The binding site on this GDSL-type esterase/lipase family protein from Escherichia coli is chemically mixed. Isoleucines and aromatic rings lie among lysines, an arginine and acidic residues, spread over helices and loops. A binder has to cover the greasy parts without burying charges that lack a partner.

Target sequence: MKVNNLGIAGIDSEKYYKYIIEKNMLTNIGKYVLLISGTNDIVNDGWTIEYTIKWTKNLINRVKIINPDVTIILLAVPPVRGRVDRDNNTINKLNLAMKQYFSKLDNVIWMPLSPSFYDEFGNLNENYTYDGLHFTLQAYKQLENDISSILK

The starting design, a 92-residue minibinder: MSLIDLVLKALGLDKDDFEEVGEIVRYSKRAKTDVAFILARDKNGNIQFLAAPVDPEADEDKFYNDPKFLRDARRESFRANGYGKELELLEQ

All structures and outcomes here are computed, and none has been measured. Each mutant is built on the current lead, initially the starting design, and compared with it. Edits are always in the binder, and target residues are marked as such.

## Tyr64Asp and Arg71His

Tyr64, in the binder's second helix, rests on target Asn61 and Ile65, while Arg71, in the third, forms a salt bridge with target Asp69. After Tyr64Asp and Arg71His, the predicted interface is far less stable.

No reliable pose emerges. Aspartate offers little to cover an isoleucine, and histidine is shorter than arginine and mostly uncharged, so either edit could be responsible.

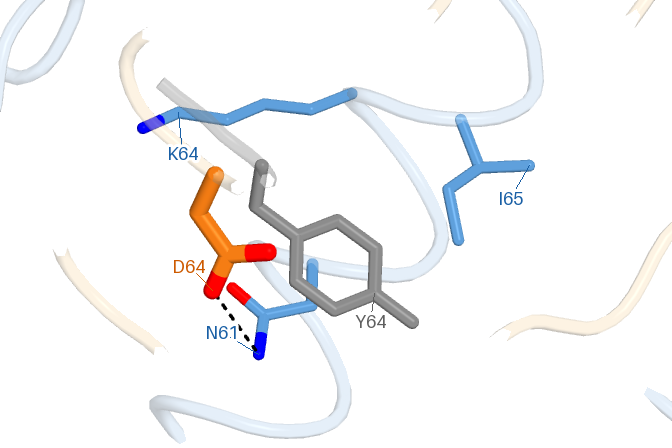
Tyr64Asp beside target Asn61, Lys64 and Ile65, with the old side chain gray, the new one orange and the target's residues blue. These views use one predicted model apiece and draw its polar contacts as dashes; only those that persist from model to model count as bonds in the text.

## Asp61Val

Asp61, in the second helix, hydrogen-bonds to target Tyr101. The predicted effect of Asp61Val is much weaker binding.

The mutant cannot be placed on the target with confidence. Valine has no side-chain oxygen to accept a hydrogen bond, removes a negative charge near target Lys57 and suits helices poorly, all of which may contribute.

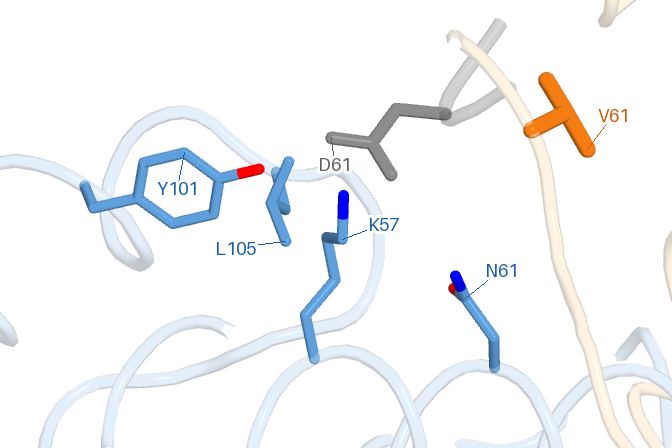
Asp61Val overlaid on the current lead's pose, with target Lys57, Asn61, Tyr101 and Leu105.

## Leu11Lys

Leu11, in the first helix, only grazes target Tyr17 and Trp55. For engagement of the target, the computed outcome of Leu11Lys is a loss.

Lys11 brushes target Tyr17 alone, although Asp61 gains contacts with target Lys57 and Asn61. The contacts explain little, but leucine may help support its own helix or suit the aromatic surroundings better than a charge does.

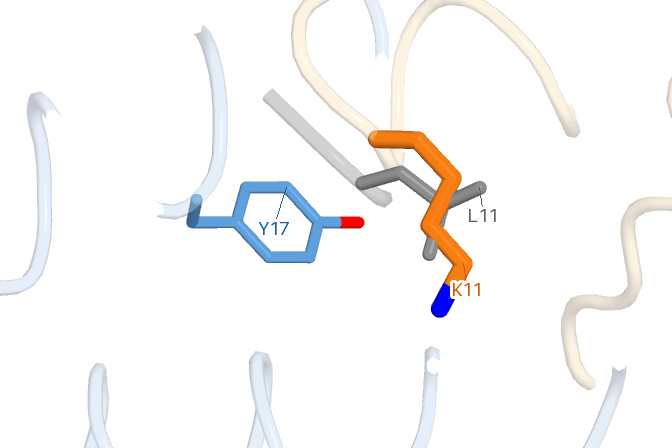
Leu11Lys next to target Tyr17.

## Asn44Tyr and Pro67Trp

Asn44, in a loop, hydrogen-bonds to the backbone of target Glu22, and Pro67, in the third helix, lies against target Pro68. The modelled interface after Asn44Tyr and Pro67Trp is much less stable.

No dependable pose is found. Tyrosine may be unable to reproduce the short asparagine's hydrogen bond, or tryptophan may fit badly against the target loop. The pair does not separate these possibilities.

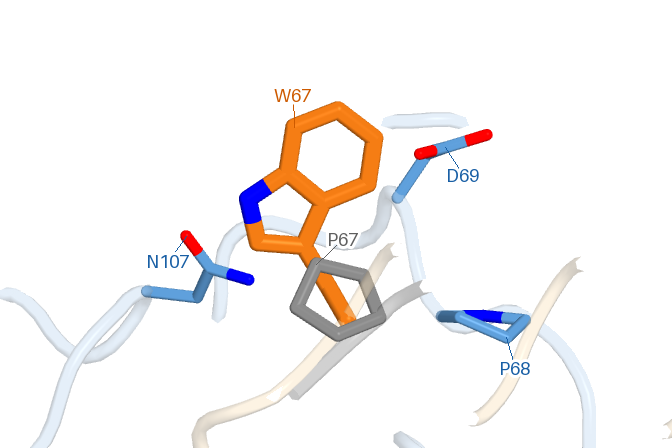
Pro67Trp with target Pro68, Asp69 and Asn107.

## Asp42Ala and Gln48Arg

Asp42, on the second strand, lightly touches target Ile21 and Asn24. Gln48, on the third, hydrogen-bonds to target Arg62 and the backbone of target Ile21. Asp42Ala with Gln48Arg is expected to weaken binding.

Arg48 keeps the backbone bond but trades target Arg62 for Asn24, while the binder's Asn46 loses its contact there. Ala42 makes no lasting contact, and Asp61 gains a salt bridge with target Lys57. Placing one arginine near another is plausibly unfavorable, though Asp42Ala may share the cost.

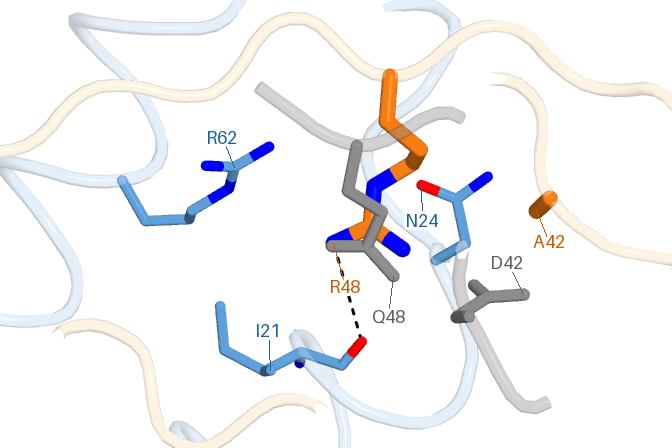
Gln48Arg and Asp42Ala with target Ile21, Asn24 and Arg62.

## Phe49Leu

Phe49, on the third strand, covers target Ile65 and hydrogen-bonds through its backbone to target Arg62. The computed outcome of Phe49Leu is improved engagement, and this mutant becomes the current lead.

Leu49 keeps both interactions. Asp61 gains a salt bridge with target Lys57, while Asn65 stops resting on target Asp106. The local contacts do not account for the gain, but a smaller hydrophobic side chain may let the binder settle more comfortably over the isoleucine.

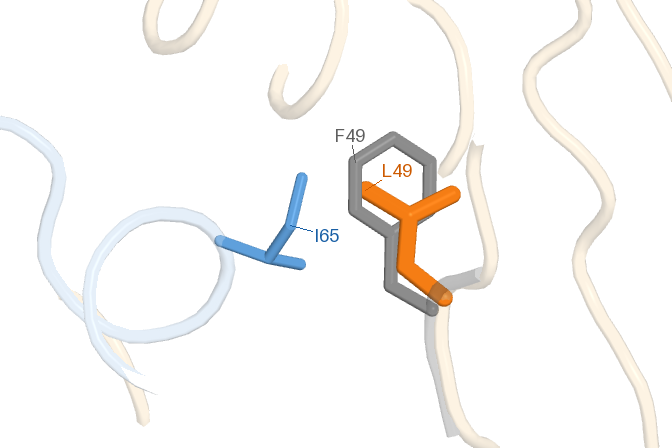
Phe49Leu against target Ile65.

## Tyr64Pro and Arg71Asn

In the current lead, Tyr64 lies across target Asn61, Lys64 and Ile65, and Arg71 touches target Pro68 while pairing with target Asp69. After Tyr64Pro and Arg71Asn, the predicted interface is far less stable.

There is no trustworthy pose. Proline removes the ring and may distort the helix, and asparagine cannot form a salt bridge. As in the first mutant, these positions change together, leaving their separate costs unknown.

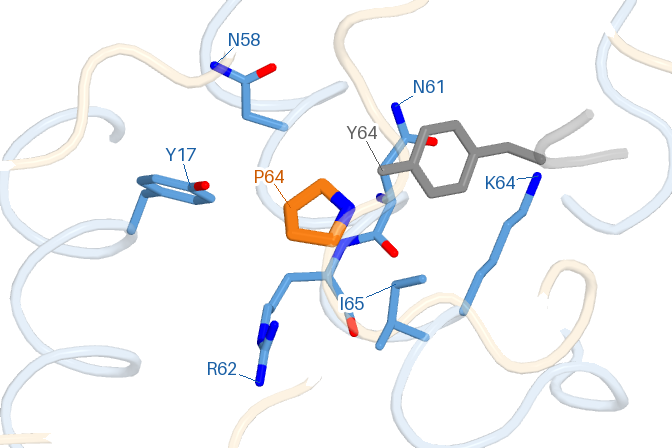
Tyr64Pro overlaid on the current lead's pose, with target residues including Asn61, Arg62, Lys64 and Ile65.

## Phe18Tyr and Tyr64Phe

Phe18, in a loop, packs against target Ile21, and Tyr64 covers target Asn61, Lys64 and Ile65. Together, Phe18Tyr and Tyr64Phe add a hydroxyl to one ring and remove it from the other. The predicted effect is much weaker binding.

Tyr18 only skims target Ile21, and Phe64 keeps target Asn61 and Ile65 but no longer reaches Lys64. These shifts seem small for so large a loss. A hydroxyl may be unwelcome at position 18, useful at position 64, or both.

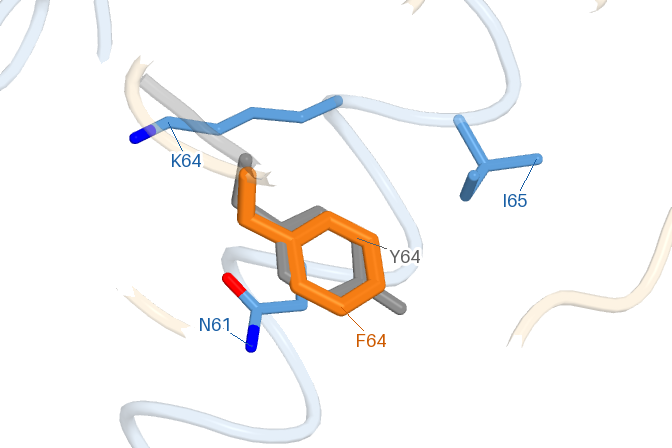
Tyr64Phe with target Asn61, Lys64 and Ile65.

## Gly12Glu and Pro67Ala

Gly12, in the loop after the first helix, just brushes target Lys18. Pro67 now has only glancing contact with target Pro68, Asp69 and Asn107. The computed outcome of Gly12Glu and Pro67Ala is better engagement, and both edits join Phe49Leu in the current lead.

Glu12 forms a salt bridge with target Lys54 and lies against target Trp55, while Ala67 settles on target Pro68. The backbone of Leu11 now bonds to target Tyr17, Glu60 bonds to target Asn61, and Asn65 returns to target Asp106. Glutamate's reach and charge offer an attractive explanation, but neither edit is tested alone.

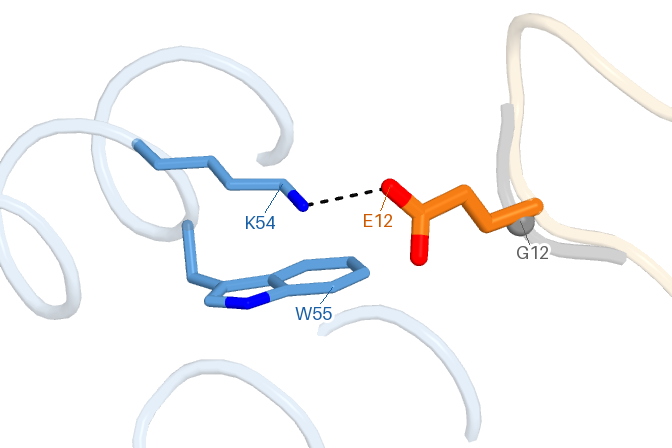
Gly12Glu with target Lys54 and Trp55.

## Leu89Ala

Leu89, in the fourth helix, grazes target Asn28. The modelled interface after Leu89Ala is about as stable as before, and the edit is not kept.

Ala89 has no persistent contact, and Glu60 loses its hydrogen bond to target Asn61. Neither that bond nor the leucine's light touch appears to contribute much.

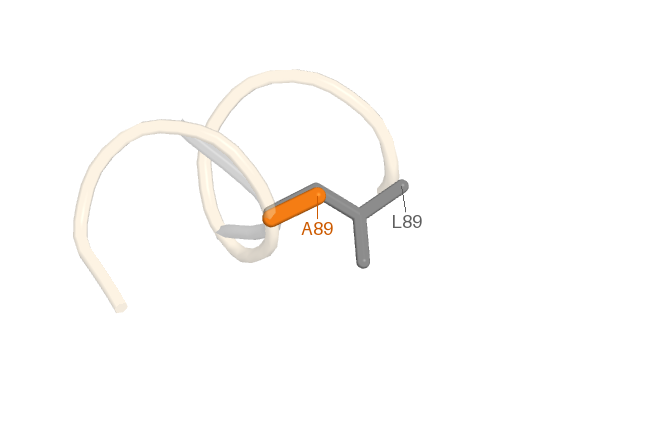
Leu89Ala, with no target residue near enough to show.

## Ser2Lys

Ser2, at the binder's flexible-looking amino terminus, has no regular partner on the target. Ser2Lys is expected to make binding neither stronger nor weaker, so the current lead stands.

Lys2 finds no partner either, and its charge is probably too remote to matter. The bond from Glu60 to target Asn61 again disappears without evident cost.

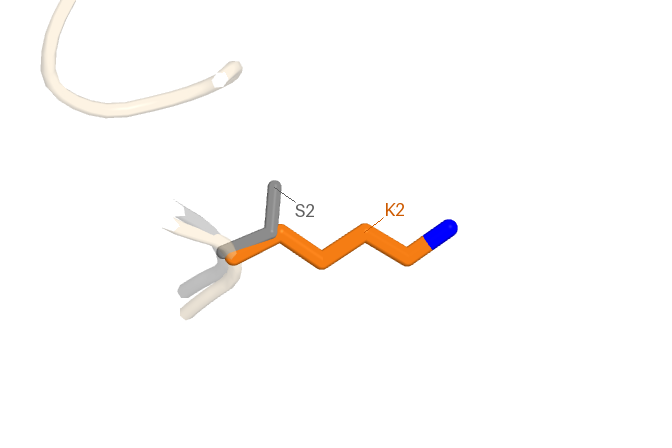
Ser2Lys, with no target residue in drawing range.

## Lys85Glu and Leu89Ala

Both positions lie in the fourth helix, where Lys85 makes no steady contact and Leu89 skims target Asn28. The computed outcome of Lys85Glu and Leu89Ala is essentially unchanged engagement, and neither is adopted.

Neither new side chain holds on to the target. Tolerance of a charge reversal suggests that this part of the helix plays little role in recognition.

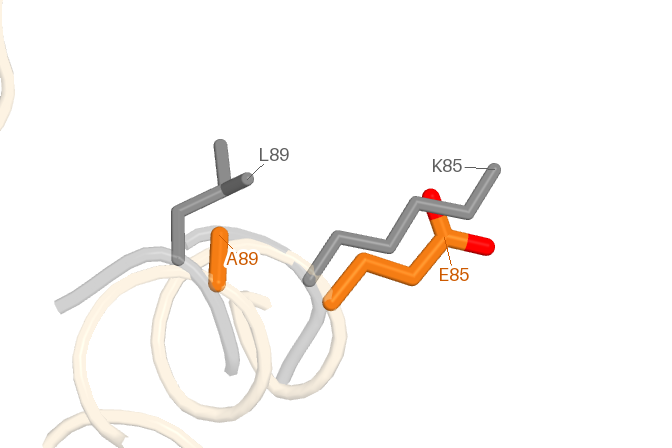
Leu89Ala and Lys85Glu, with no target residue close by.

## Arg30Lys

Arg30 sits in a loop with no lasting target contact. After Arg30Lys, the predicted interface is about as stable as that of the current lead, which stays in place.

Lys30 preserves the charge and likewise engages nothing. Glu60 loses its bond to target Asn61 and Asp61 its packing on target Leu105, suggesting that these contacts are marginal.

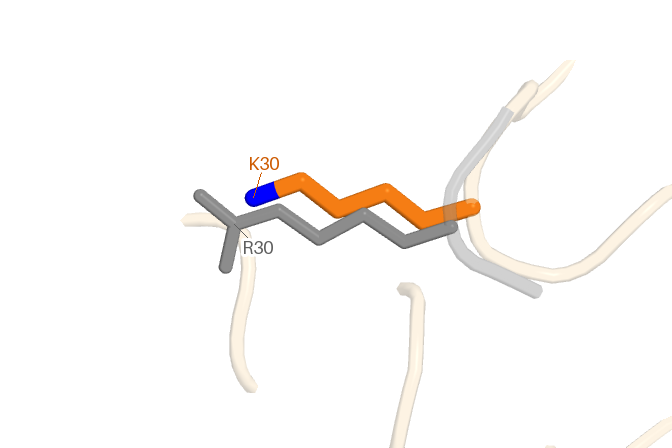
Arg30Lys, with no target residue near enough to draw.

## Lys62Leu and Gly84Glu

Lys62, in the second helix, and Gly84, in the fourth, both lack a consistent target partner. Lys62Leu with Gly84Glu has no clear effect on predicted binding, and the pair is set aside.

The new side chains also stay clear of the target. Gln48 loses its bond to target Arg62 and Asp61 its contact with target Leu105, apparently at little cost.

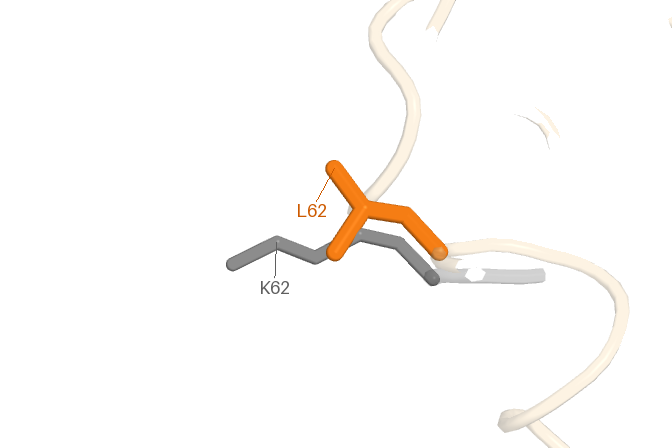
Lys62Leu, with no target residue within range.

## Ala67Tyr

Ala67 rests on target Pro68. For engagement of the target, the computed outcome of Ala67Tyr is no real change, so alanine stays.

Tyr67 reaches target Lys64, Asp106 and Asn107, hydrogen-bonding to the last, and Phe63 gains contact with target Ile65. However, Glu60 loses its salt bridge to target Lys57, and Asp61 lets go of target Tyr101 and Leu105. Gains and losses plausibly cancel. Since a large ring fits here, bulk alone is a doubtful explanation for the earlier mutant containing Pro67Trp.

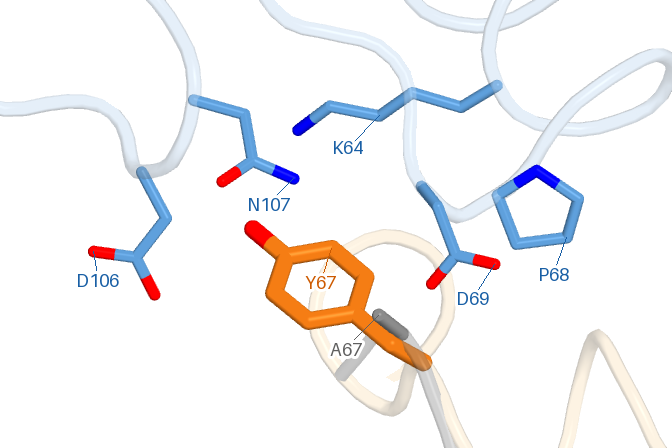
Ala67Tyr with target Lys64, Pro68, Asp69, Asp106 and Asn107.

## Gln48Glu

Gln48 hydrogen-bonds to target Arg62 and the backbone of target Ile21, and also packs against target Asn24. The modelled interface after Gln48Glu is less stable.

Glu48 stays on target Asn24 and forms a salt bridge with target Arg62, but the backbone bond is gone, as is the bond from Glu60 to target Asn61. Glutamate cannot donate to a backbone carbonyl, and the new ion pair apparently fails to compensate. With the earlier arginine mutant, this suggests that a neutral amide, both donor and acceptor, suits the position.

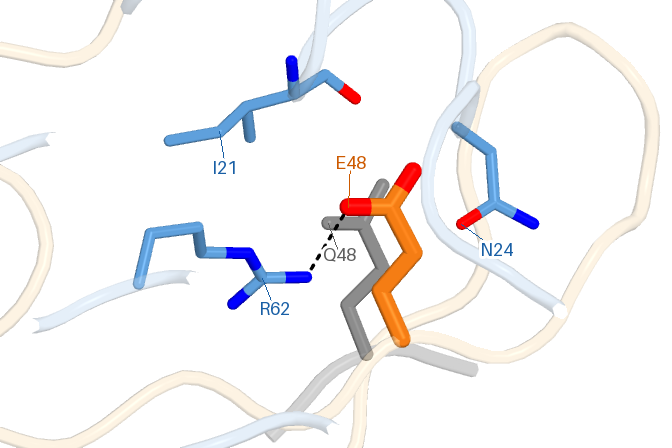
Gln48Glu with target Ile21, Asn24 and Arg62.

## Leu13Asp and Glu60Met

Leu13, in a loop, covers target Ile21. Glu60, in the second helix, packs and ion-pairs with target Lys57 and hydrogen-bonds to target Asn61. Leu13Asp with Glu60Met is predicted to weaken binding greatly.

Asp13 bonds to target Tyr17 and pairs with target Arg62, while Met60 merely brushes target Asn61. Gln48 and Leu49 lose their backbone-mediated bonds to target Ile21 and Arg62, and Asp42 and Gln48 hydrogen-bond to target Asn24. The aspartate may draw the arginine away while uncovering the isoleucine, though losing Glu60 could also matter.

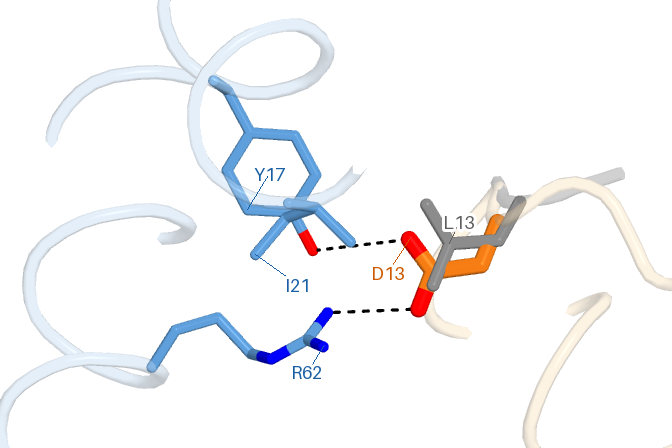
Leu13Asp with target Tyr17, Ile21 and Arg62.

## Leu11Gly and Asp42Glu

Leu11 hydrogen-bonds through its backbone to target Tyr17, and Asp42 lightly touches target Asn24. The computed outcome of Leu11Gly and Asp42Glu is a large loss of engagement.

Gly11 retains the backbone bond, Glu42 skims target Ile21 through Asn24, and Glu60 loses its bond to target Asn61. These contacts do not explain the drop. Glycine may loosen the first helix, or the longer acid may sit poorly near target Glu22.

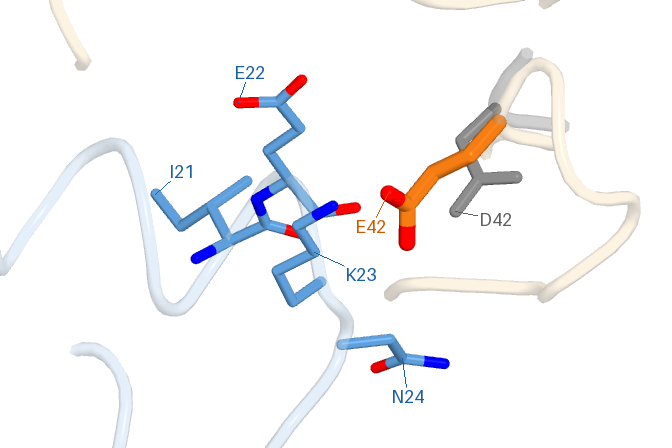
Asp42Glu with target Ile21, Glu22, Lys23 and Asn24.

## What the predictions favor

The best design carries Gly12Glu, Phe49Leu and Pro67Ala. It has a confidently modelled interface and is predicted to bind far better than the starting design.

Final sequence: MSLIDLVLKALELDKDDFEEVGEIVRYSKRAKTDVAFILARDKNGNIQLLAAPVDPEADEDKFYNDAKFLRDARRESFRANGYGKELELLEQ

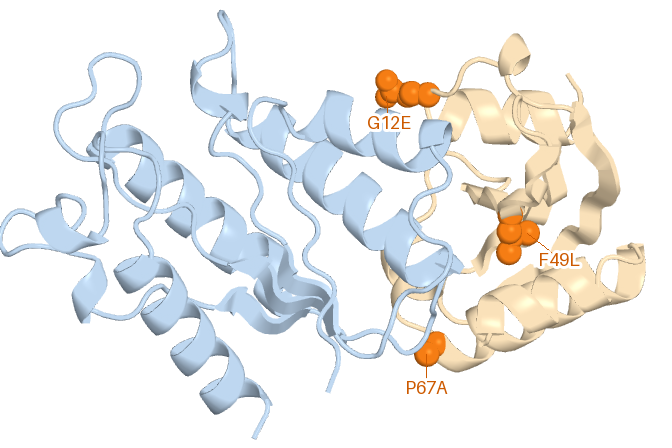
The final complex, with the target pale blue, the binder pale orange and the side chains that differ from the start as orange spheres.

The predictions favor hydrophobic cover for the target's isoleucines: Leu13 and Phe18 on target Ile21, and Leu49 and the ring of Tyr64 on target Ile65. They also favor acids beside its lysines, with Glu12 at target Lys54 and Glu60 and Asp61 at target Lys57, and a long basic side chain, Arg71, at target Asp69. Single edits support leucine at 11 and 49, a neutral amide at 48 and aspartate at 61. The other preferences rest on paired edits and are less certain.

Asn65, Leu70 and Arg74 complete the contact with the target stretch from Lys64 to Pro68, but are untested. Position 67 accepts alanine or tyrosine, and the edits at 2, 30, 62, 84, 85 and 89 make little predicted difference.

The models argue against lysine at 11, valine at 61 and a charge at 48, and, more tentatively, against replacing Tyr64 or making the residues over target Ile21 more polar. A new salt bridge is not expected to help if it costs hydrophobic cover or a hydrogen bond to the target's backbone.